The binder covers a surface made of an exposed β-strand, the helix and loop beside it, and a neighbouring patch of sheet. This surface belongs to the target, a biotin/lipoyl attachment domain-containing protein from Variovorax.

Target sequence: MQDIALRTPQLAAWLAGTDIGLLELRTPEGTLRLGRQGDEIIELPDEEAEPELLVIHAPSVGVFLHSHPLAAAPLVRIGEHVEAGQTVGLLKIGPLLLPVTAPQAGIVDGVHAADGLAVGFGTPLVGVHPL

Starting minibinder, 63 residues: SRRLYDMWFIFADGSVLPVRATSRLPPREVARMIADKLDRLGFDVVKIIWRVEGGPLASEPNN

Predicted structure:
Amino acid sequence: MQDIALRTPQLAAWLAGTDIGLLELRTPEGTLRLGRQGDEIIELPDEEAEPELLVIHAPSVGVFLHSHPLAAAPLVRIGEHVEAGQTVGLLKIGPLLLPVTAPQAGIVDGVHAADGLAVGFGTPLVGVHPL
Amino acid sequence: SRRLYDMWFIFADGSVLPVRATSRLPPREVARMIADKLDRLGFDVVKIIWRVEGGPLASEPNN
């Protein structure tokens, strides 16, 4: 993703013509907050701790699978809403298939391990923006 | 009178931008308006997810 913070002047000018009172963009580089003060759009300081990106790690050594072997579709895609306890992948350990589950509801930000990748304990598998 | 909306914009490169905004307009209209601006700035938005804060999620592809 391009650095959206470089677009702050264009966003501020645009916001002036809208009814939006606060616009908060949570970028990888930090949170950009633009607010209305009188007739002007001003940049506001961060006042709130940002929720951390949740990373779901491999619970064991194994082979990470994006889909059940008998299914055609992956269990999750980037931008998909997942619920707490929802299976987001599988870990194959010999003959055993263990579900890899989301610990809380969120929007999938990334699938960090390739389908069929051999992984170890703590390997990052799926990133989720918590709700 | 302005309500707080949570939104997520999914870009063609696979990245996700979480956004919060306040507005008197319906949340879908605000999400589309922001998506259109992001597109004009060169960020190719492919999907929009939104809610009134605390409410149920909604989504649609961005054409």

The binder's second strand pairs with target residues G21 to R26, its helix lies against the target helix bearing W14, and its first and third strands reach target G79 and I107. All structures and changes in binding described here come from computation, not from experiment. Each design is compared with the parent sequence, meaning the best one so far, and substitutions are always in the binder.

## Design 1: V19A

Q: Does V19A impair predicted binding to the target?

A: No; predicted binding is left intact. On the binder's second strand, valine rests against target L25, whereas alanine only grazes target E24 and L25. This contact appears to contribute little, and the parent sequence keeps valine.

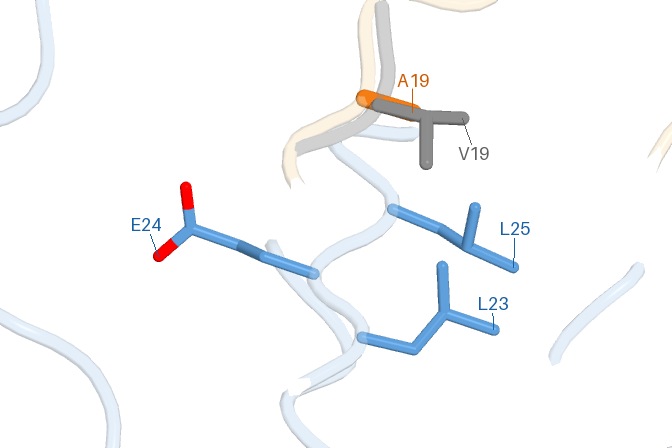
V19A, with the old side chain in gray, the new one in orange, and target L23, E24 and L25 in blue. Each close-up shows one of several predicted models, with close polar atoms joined by dashes; some don't hold up in repeat predictions, and the text doesn't count them.

## Design 2: S15R

Q: Might the S15R variant be expected to bind the target more poorly?

A: No; it should bind better. Serine, early in the binder's second strand, scarcely reaches target M1. Arginine lies against it, while binder F43 loses its own contact with that methionine. The longer side chain may supply more surface for packing. S15R joins the parent sequence.

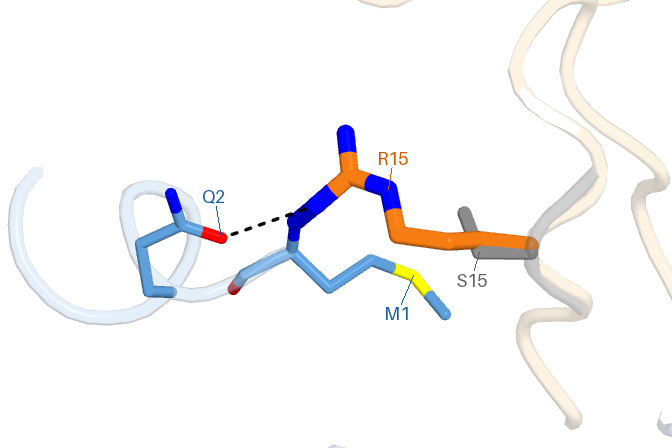
S15R beside target M1 and Q2.

## Design 3: K37E

Q: Say whether K37E hurts or helps predicted binding.

A: Neither. Lysine and glutamate both lean on target W14 from the binder's helix, suggesting that their methylene groups matter more than their charge. Nearby, binder I34 gains contact with target L23, and binder M33 loses target I20. The substitution is not kept.

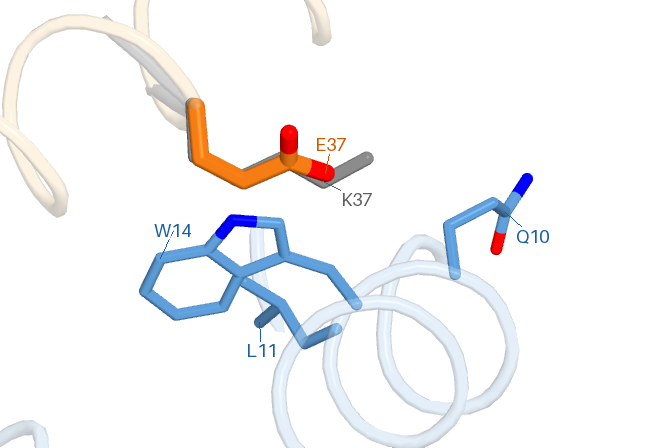
K37E with target Q10, L11 and W14.

## Design 4: L25Q

Q: True or false: L25Q strengthens predicted binding.

A: False; predicted binding is essentially unchanged. Leucine in this binder loop sits against target D19, which glutamine only brushes, and binder R51 picks up target L131. A hydrocarbon touching a charged aspartate probably offers little to lose. Leucine stays.

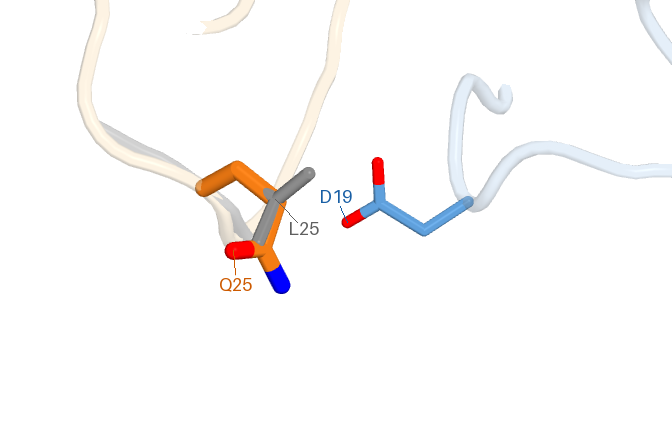
L25Q next to target D19.

## Design 5: R2H

Q: For predicted binding, is the R2H variant an upgrade or a downgrade?

A: Neither; a sideways move. Near the binder's N-terminus, histidine preserves arginine's hydrogen bond to the backbone of target D19. It gives up contact with target G21 but removes a like charge near target R36, so the effects may cancel. The parent sequence is unchanged.

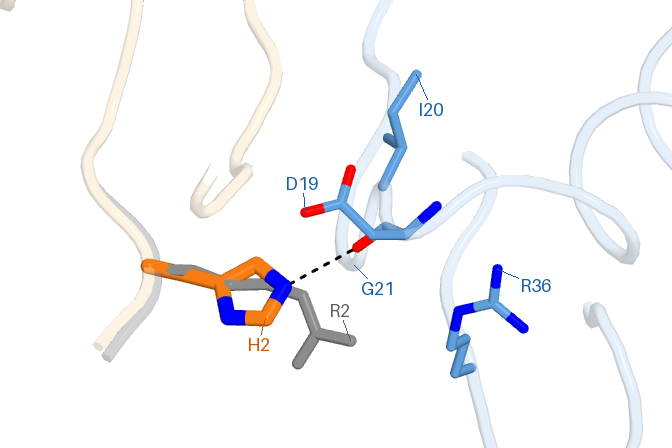
R2H with target D19, I20, G21 and R36.

## Design 6: K37F

Q: Evaluate K37F: better binder, worse binder, or equivalent?

A: A worse binder, by prediction. Lysine touches target W14, and phenylalanine adds target Q10 and L11. However, binder L41 loses target L11, binder F43 loses target R7, and binder V19 loses target L25. The rigid ring may disturb helix packing that flexible lysine and glutamate both allow. It is discarded.

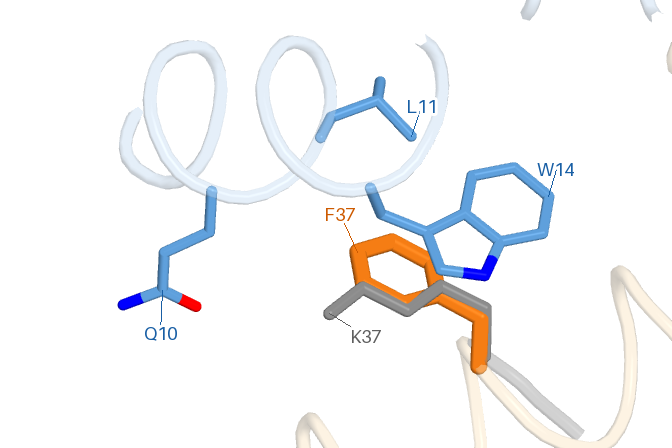
K37F with target Q10, L11 and W14.

## Design 7: R24Y

Q: Does R24Y impair modelled binding to the target?

A: No; binding is predicted to hold. This loop position hydrogen-bonds to target D19 through its backbone, which tyrosine also does, plausibly explaining the tolerance. Binder R51 also gains contact with target L131. Arginine remains.

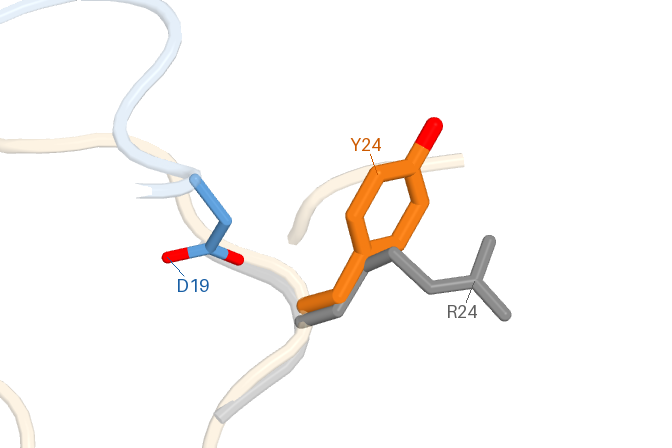
R24Y beside target D19.

## Design 8: F11Y

Q: Might the F11Y variant be expected to bind more poorly?

A: Yes, poorer binding is expected. Either ring on the binder's first strand meets target M1, but with tyrosine, binder F43 loses target R7. The added hydroxyl may be awkward to accommodate, though the contacts show no clear cause. Phenylalanine is retained.

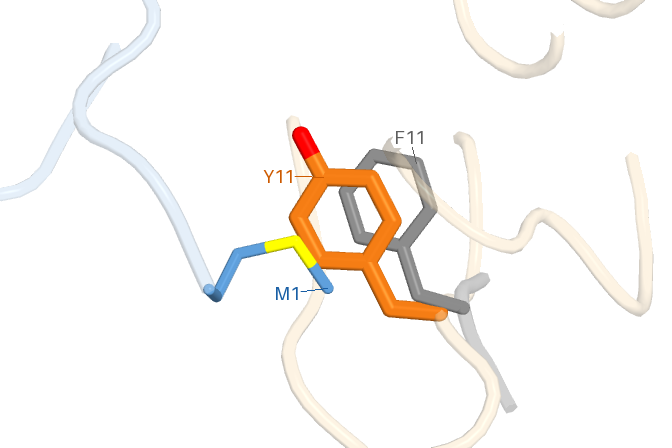
F11Y next to target M1.

## Design 9: R15K

Q: Say whether R15K hurts or helps computed binding.

A: Neither. Lysine lies against target M1 as arginine does. Taken with the result for serine, this suggests that length, or perhaps positive charge, matters more at this strand position than arginine's particular head group. The parent sequence keeps arginine.

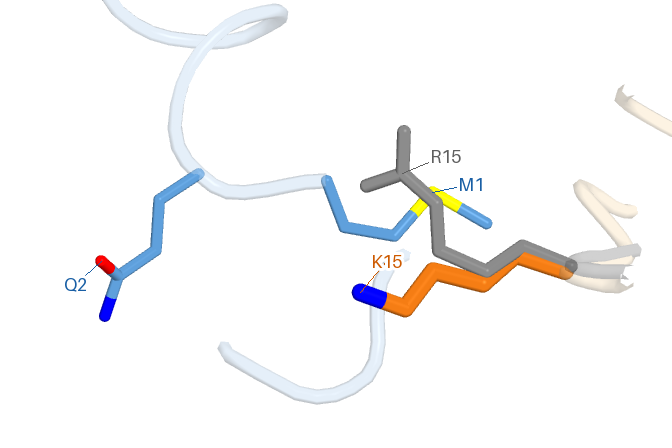
R15K with target M1 and Q2.

## Design 10: M33E

Q: True or false: M33E strengthens modelled binding.

A: False; binding is predicted to stay much the same. On the binder's helix, glutamate keeps methionine's contacts with target W14 and T18 but not I20. Binder V30, I34 and F43 gain contacts with target I20, L23 and M1, respectively, which may compensate. M33E is not carried forward.

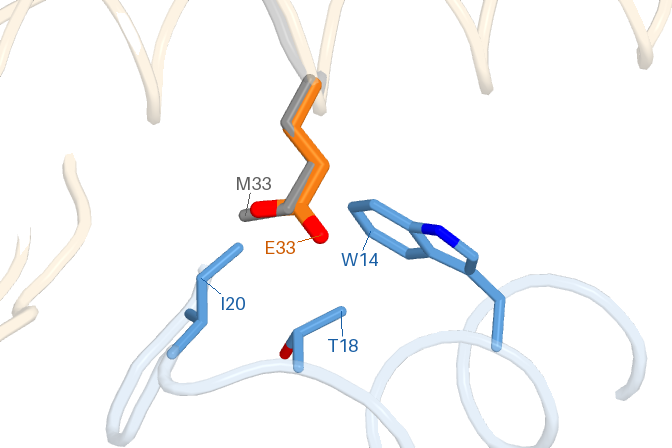
M33E among target W14, T18 and I20.

## Design 11: D44E

Q: For predicted binding, is the D44E variant an upgrade or a downgrade?

A: An upgrade. Neither aspartate nor the longer glutamate makes a lasting contact with the target from this binder loop, so the contacts do not explain the gain. D44E joins S15R in the parent sequence.

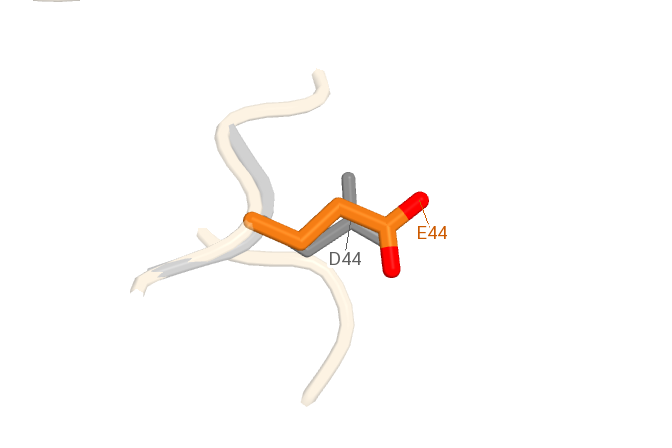
D44E, with no target residue near enough to be drawn.

## Design 12: V30T

Q: Evaluate V30T: better binder, worse binder, or equivalent?

A: Equivalent, as computed. Valine on the binder's helix hardly reaches target I20, while the similarly shaped threonine settles against it. Binder R24 gains packing and a salt bridge with target D19, and binder I34 meets target W14. These extra contacts bring no evident benefit, and valine stays.

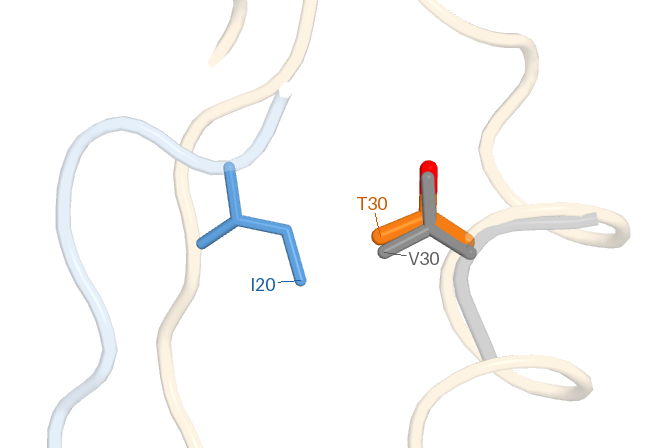
V30T beside target I20.

## Design 13: V16I

Q: Does V16I impair predicted binding to the target?

A: Yes, predicted binding is severely impaired. Valine on the binder's second strand fits against target H129, whereas isoleucine meets the charged target D109 instead. Binder W8 gains a hydrogen bond to target H129, and binder I49 reaches target G79, without rescuing the design. The site may be too snug for an extra carbon, and the substitution is dropped.

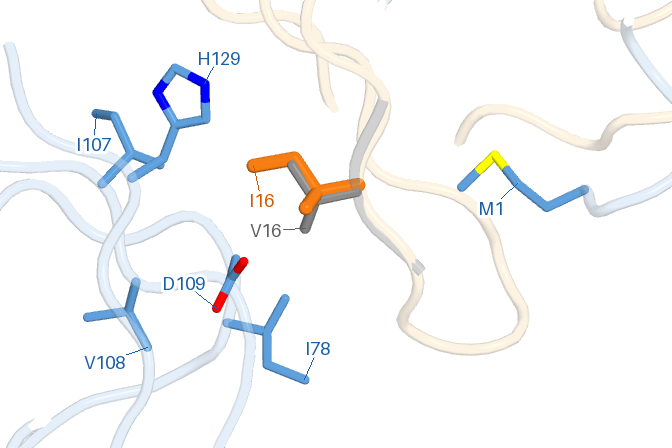
V16I with target M1, I78, I107, V108, D109 and H129.

## Design 14: T22M and S23R

Q: Might a variant with T22M and S23R be expected to bind more poorly?

A: Yes, far poorer binding is expected. At the end of the binder's second strand, methionine keeps the backbone pairing with target G21 and L22 and touches the latter, but lacks threonine's side-chain hydrogen bonds to their backbone. Arginine trades serine's hydrogen bond to target D19 for contact with target I20. Binder R2 also loses its contacts with target D19 and G21 and its proximity to target R36.

The small hydroxyl side chains probably fasten this end of the strand, though neither substitution can be blamed alone. Both are discarded.

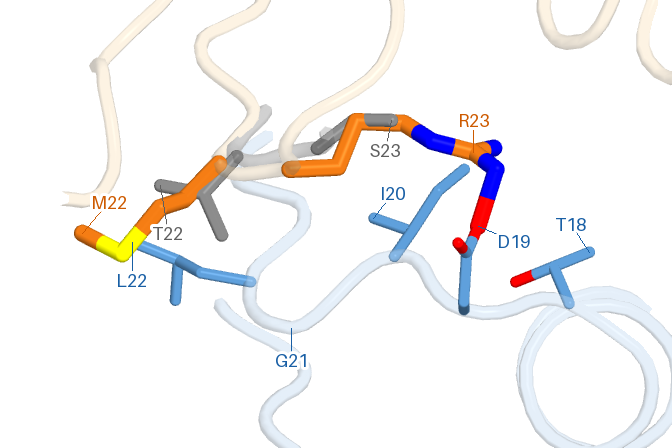
T22M and S23R with target T18, D19, I20, G21 and L22.

## Design 15: I34T and L38F

Q: Say whether I34T with L38F hurts or helps predicted binding.

A: The pair helps. On the binder's helix, isoleucine contacts target I20 and L23, while threonine meets target W14 instead. Leucine has no persistent target contact, but phenylalanine reaches target I4 and L25. Binder V19 also gains target L23.

The ring may fill a hydrophobic gap, with the smaller threonine making room a turn away, but their separate contributions are unknown. Both enter the parent sequence.

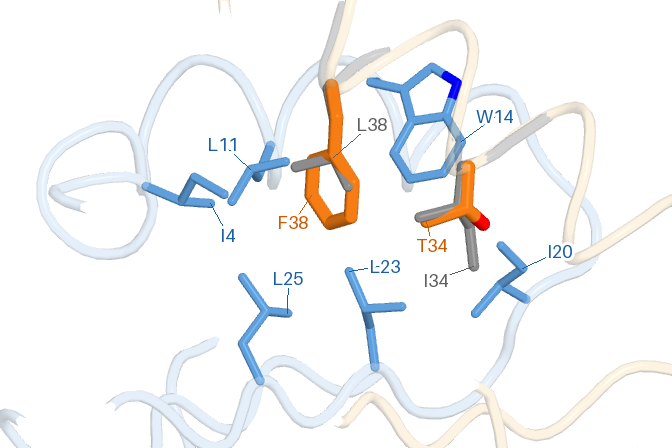
I34T and L38F with target I4, L11, W14, I20, L23 and L25.

## Design 16: K37E

Q: True or false: K37E strengthens predicted binding in the current parent sequence.

A: False; predicted binding is again essentially unchanged. With new neighbours on the helix, glutamate still rests on target W14 as lysine does, and binder D13 gains contact with target M1. Charge again seems unimportant here, and lysine stays.

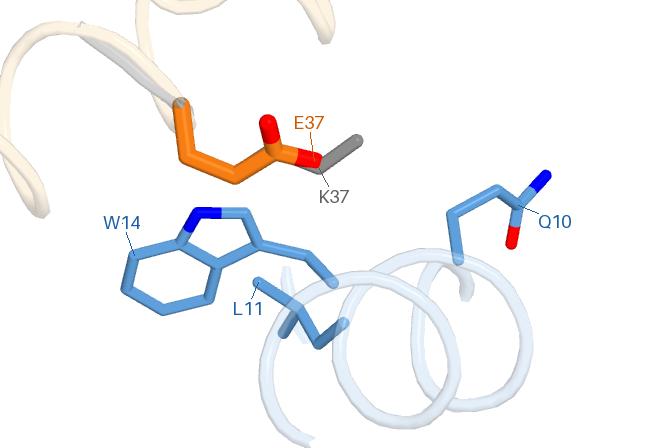
K37E beside target Q10, L11 and W14.

## Design 17: V16S and L25H

Q: For predicted binding, is V16S with L25H an upgrade or a downgrade?

A: A downgrade. Serine replaces valine's packing against target H129 with hydrogen bonds to target D109 and H129. In the loop, histidine touches target D19 as leucine does. Binder W8, I10 and M33 gain contacts with target H129, I78 and I20, respectively.

The new hydrogen bonds may not repay the cost of stripping water from polar groups. Earlier designs make binder position 16 the likelier cause, but L25H is not tested alone. Neither is kept.

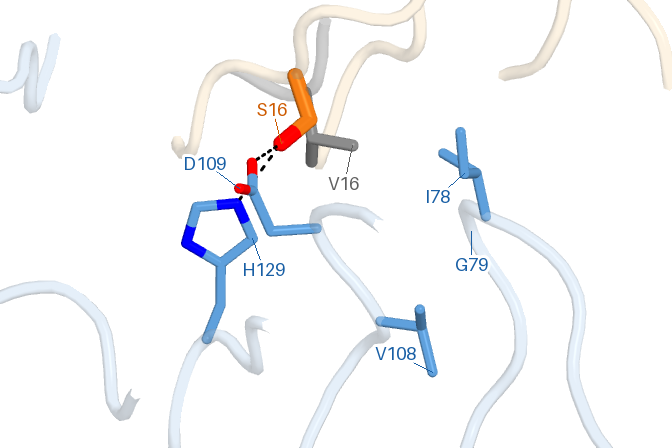
V16S with target I78, G79, V108, D109 and H129.

## Design 18: P18I

Q: Evaluate P18I: better binder, worse binder, or equivalent?

A: A far worse binder is predicted. Isoleucine retains proline's backbone hydrogen bond with target R26 and its packing against target R26 and H129. Along the same strand, however, binder V16, L17 and V19 lose target H129, T27 and L25, respectively. Proline's ring may hold the strand in a shape that seats its neighbours. Proline stays.

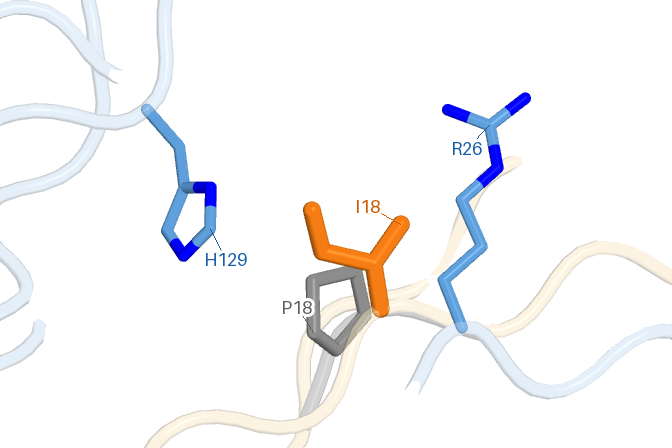
P18I with target R26 and H129.

## What the target wants

The best design is design 15, which carries S15R, I34T, L38F and D44E. It is predicted to bind far better than the starting sequence, and its interface is modelled with confidence.

Final sequence: SRRLYDMWFIFADGRVLPVRATSRLPPREVARMTADKFDRLGFEVVKIIWRVEGGPLASEPNN

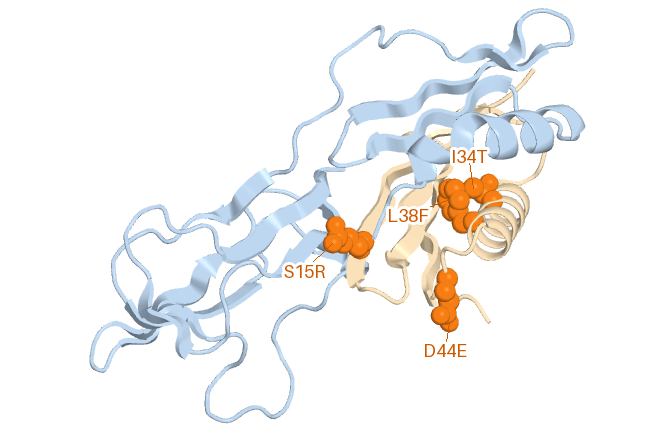
The final complex, with the target in pale blue, the binder in pale orange, and side chains that differ from the start as orange spheres.

The predictions favor a binder strand paired closely with target G21 to R26. It does best with compact V16 against target H129, proline at position 18, and the small hydrogen-bonding pair T22 and S23 near target D19 to L22. A long, positively charged side chain suits binder position 15, although its contact with target M1 is not evident in the final complex.

On the binder's helix, the predictions favor T34 and F38 together, with threonine against target W14 and the ring against target I4 and L25. Binder position 37 accepts a flexible side chain of either charge, and glutamate is preferred to aspartate at position 44 for reasons that remain unclear. Binder positions 2, 19, 24, 25, 30 and 33 tolerate the single substitutions tried.

The predictions disfavor replacing binder V16 or P18 with isoleucine, enlarging T22 and S23 together, combining V16S with L25H, and placing phenylalanine at position 37 or tyrosine at position 11. Several of these add contacts while displacing others, so a substitution is best judged by what happens to its neighbours as well as by what it touches.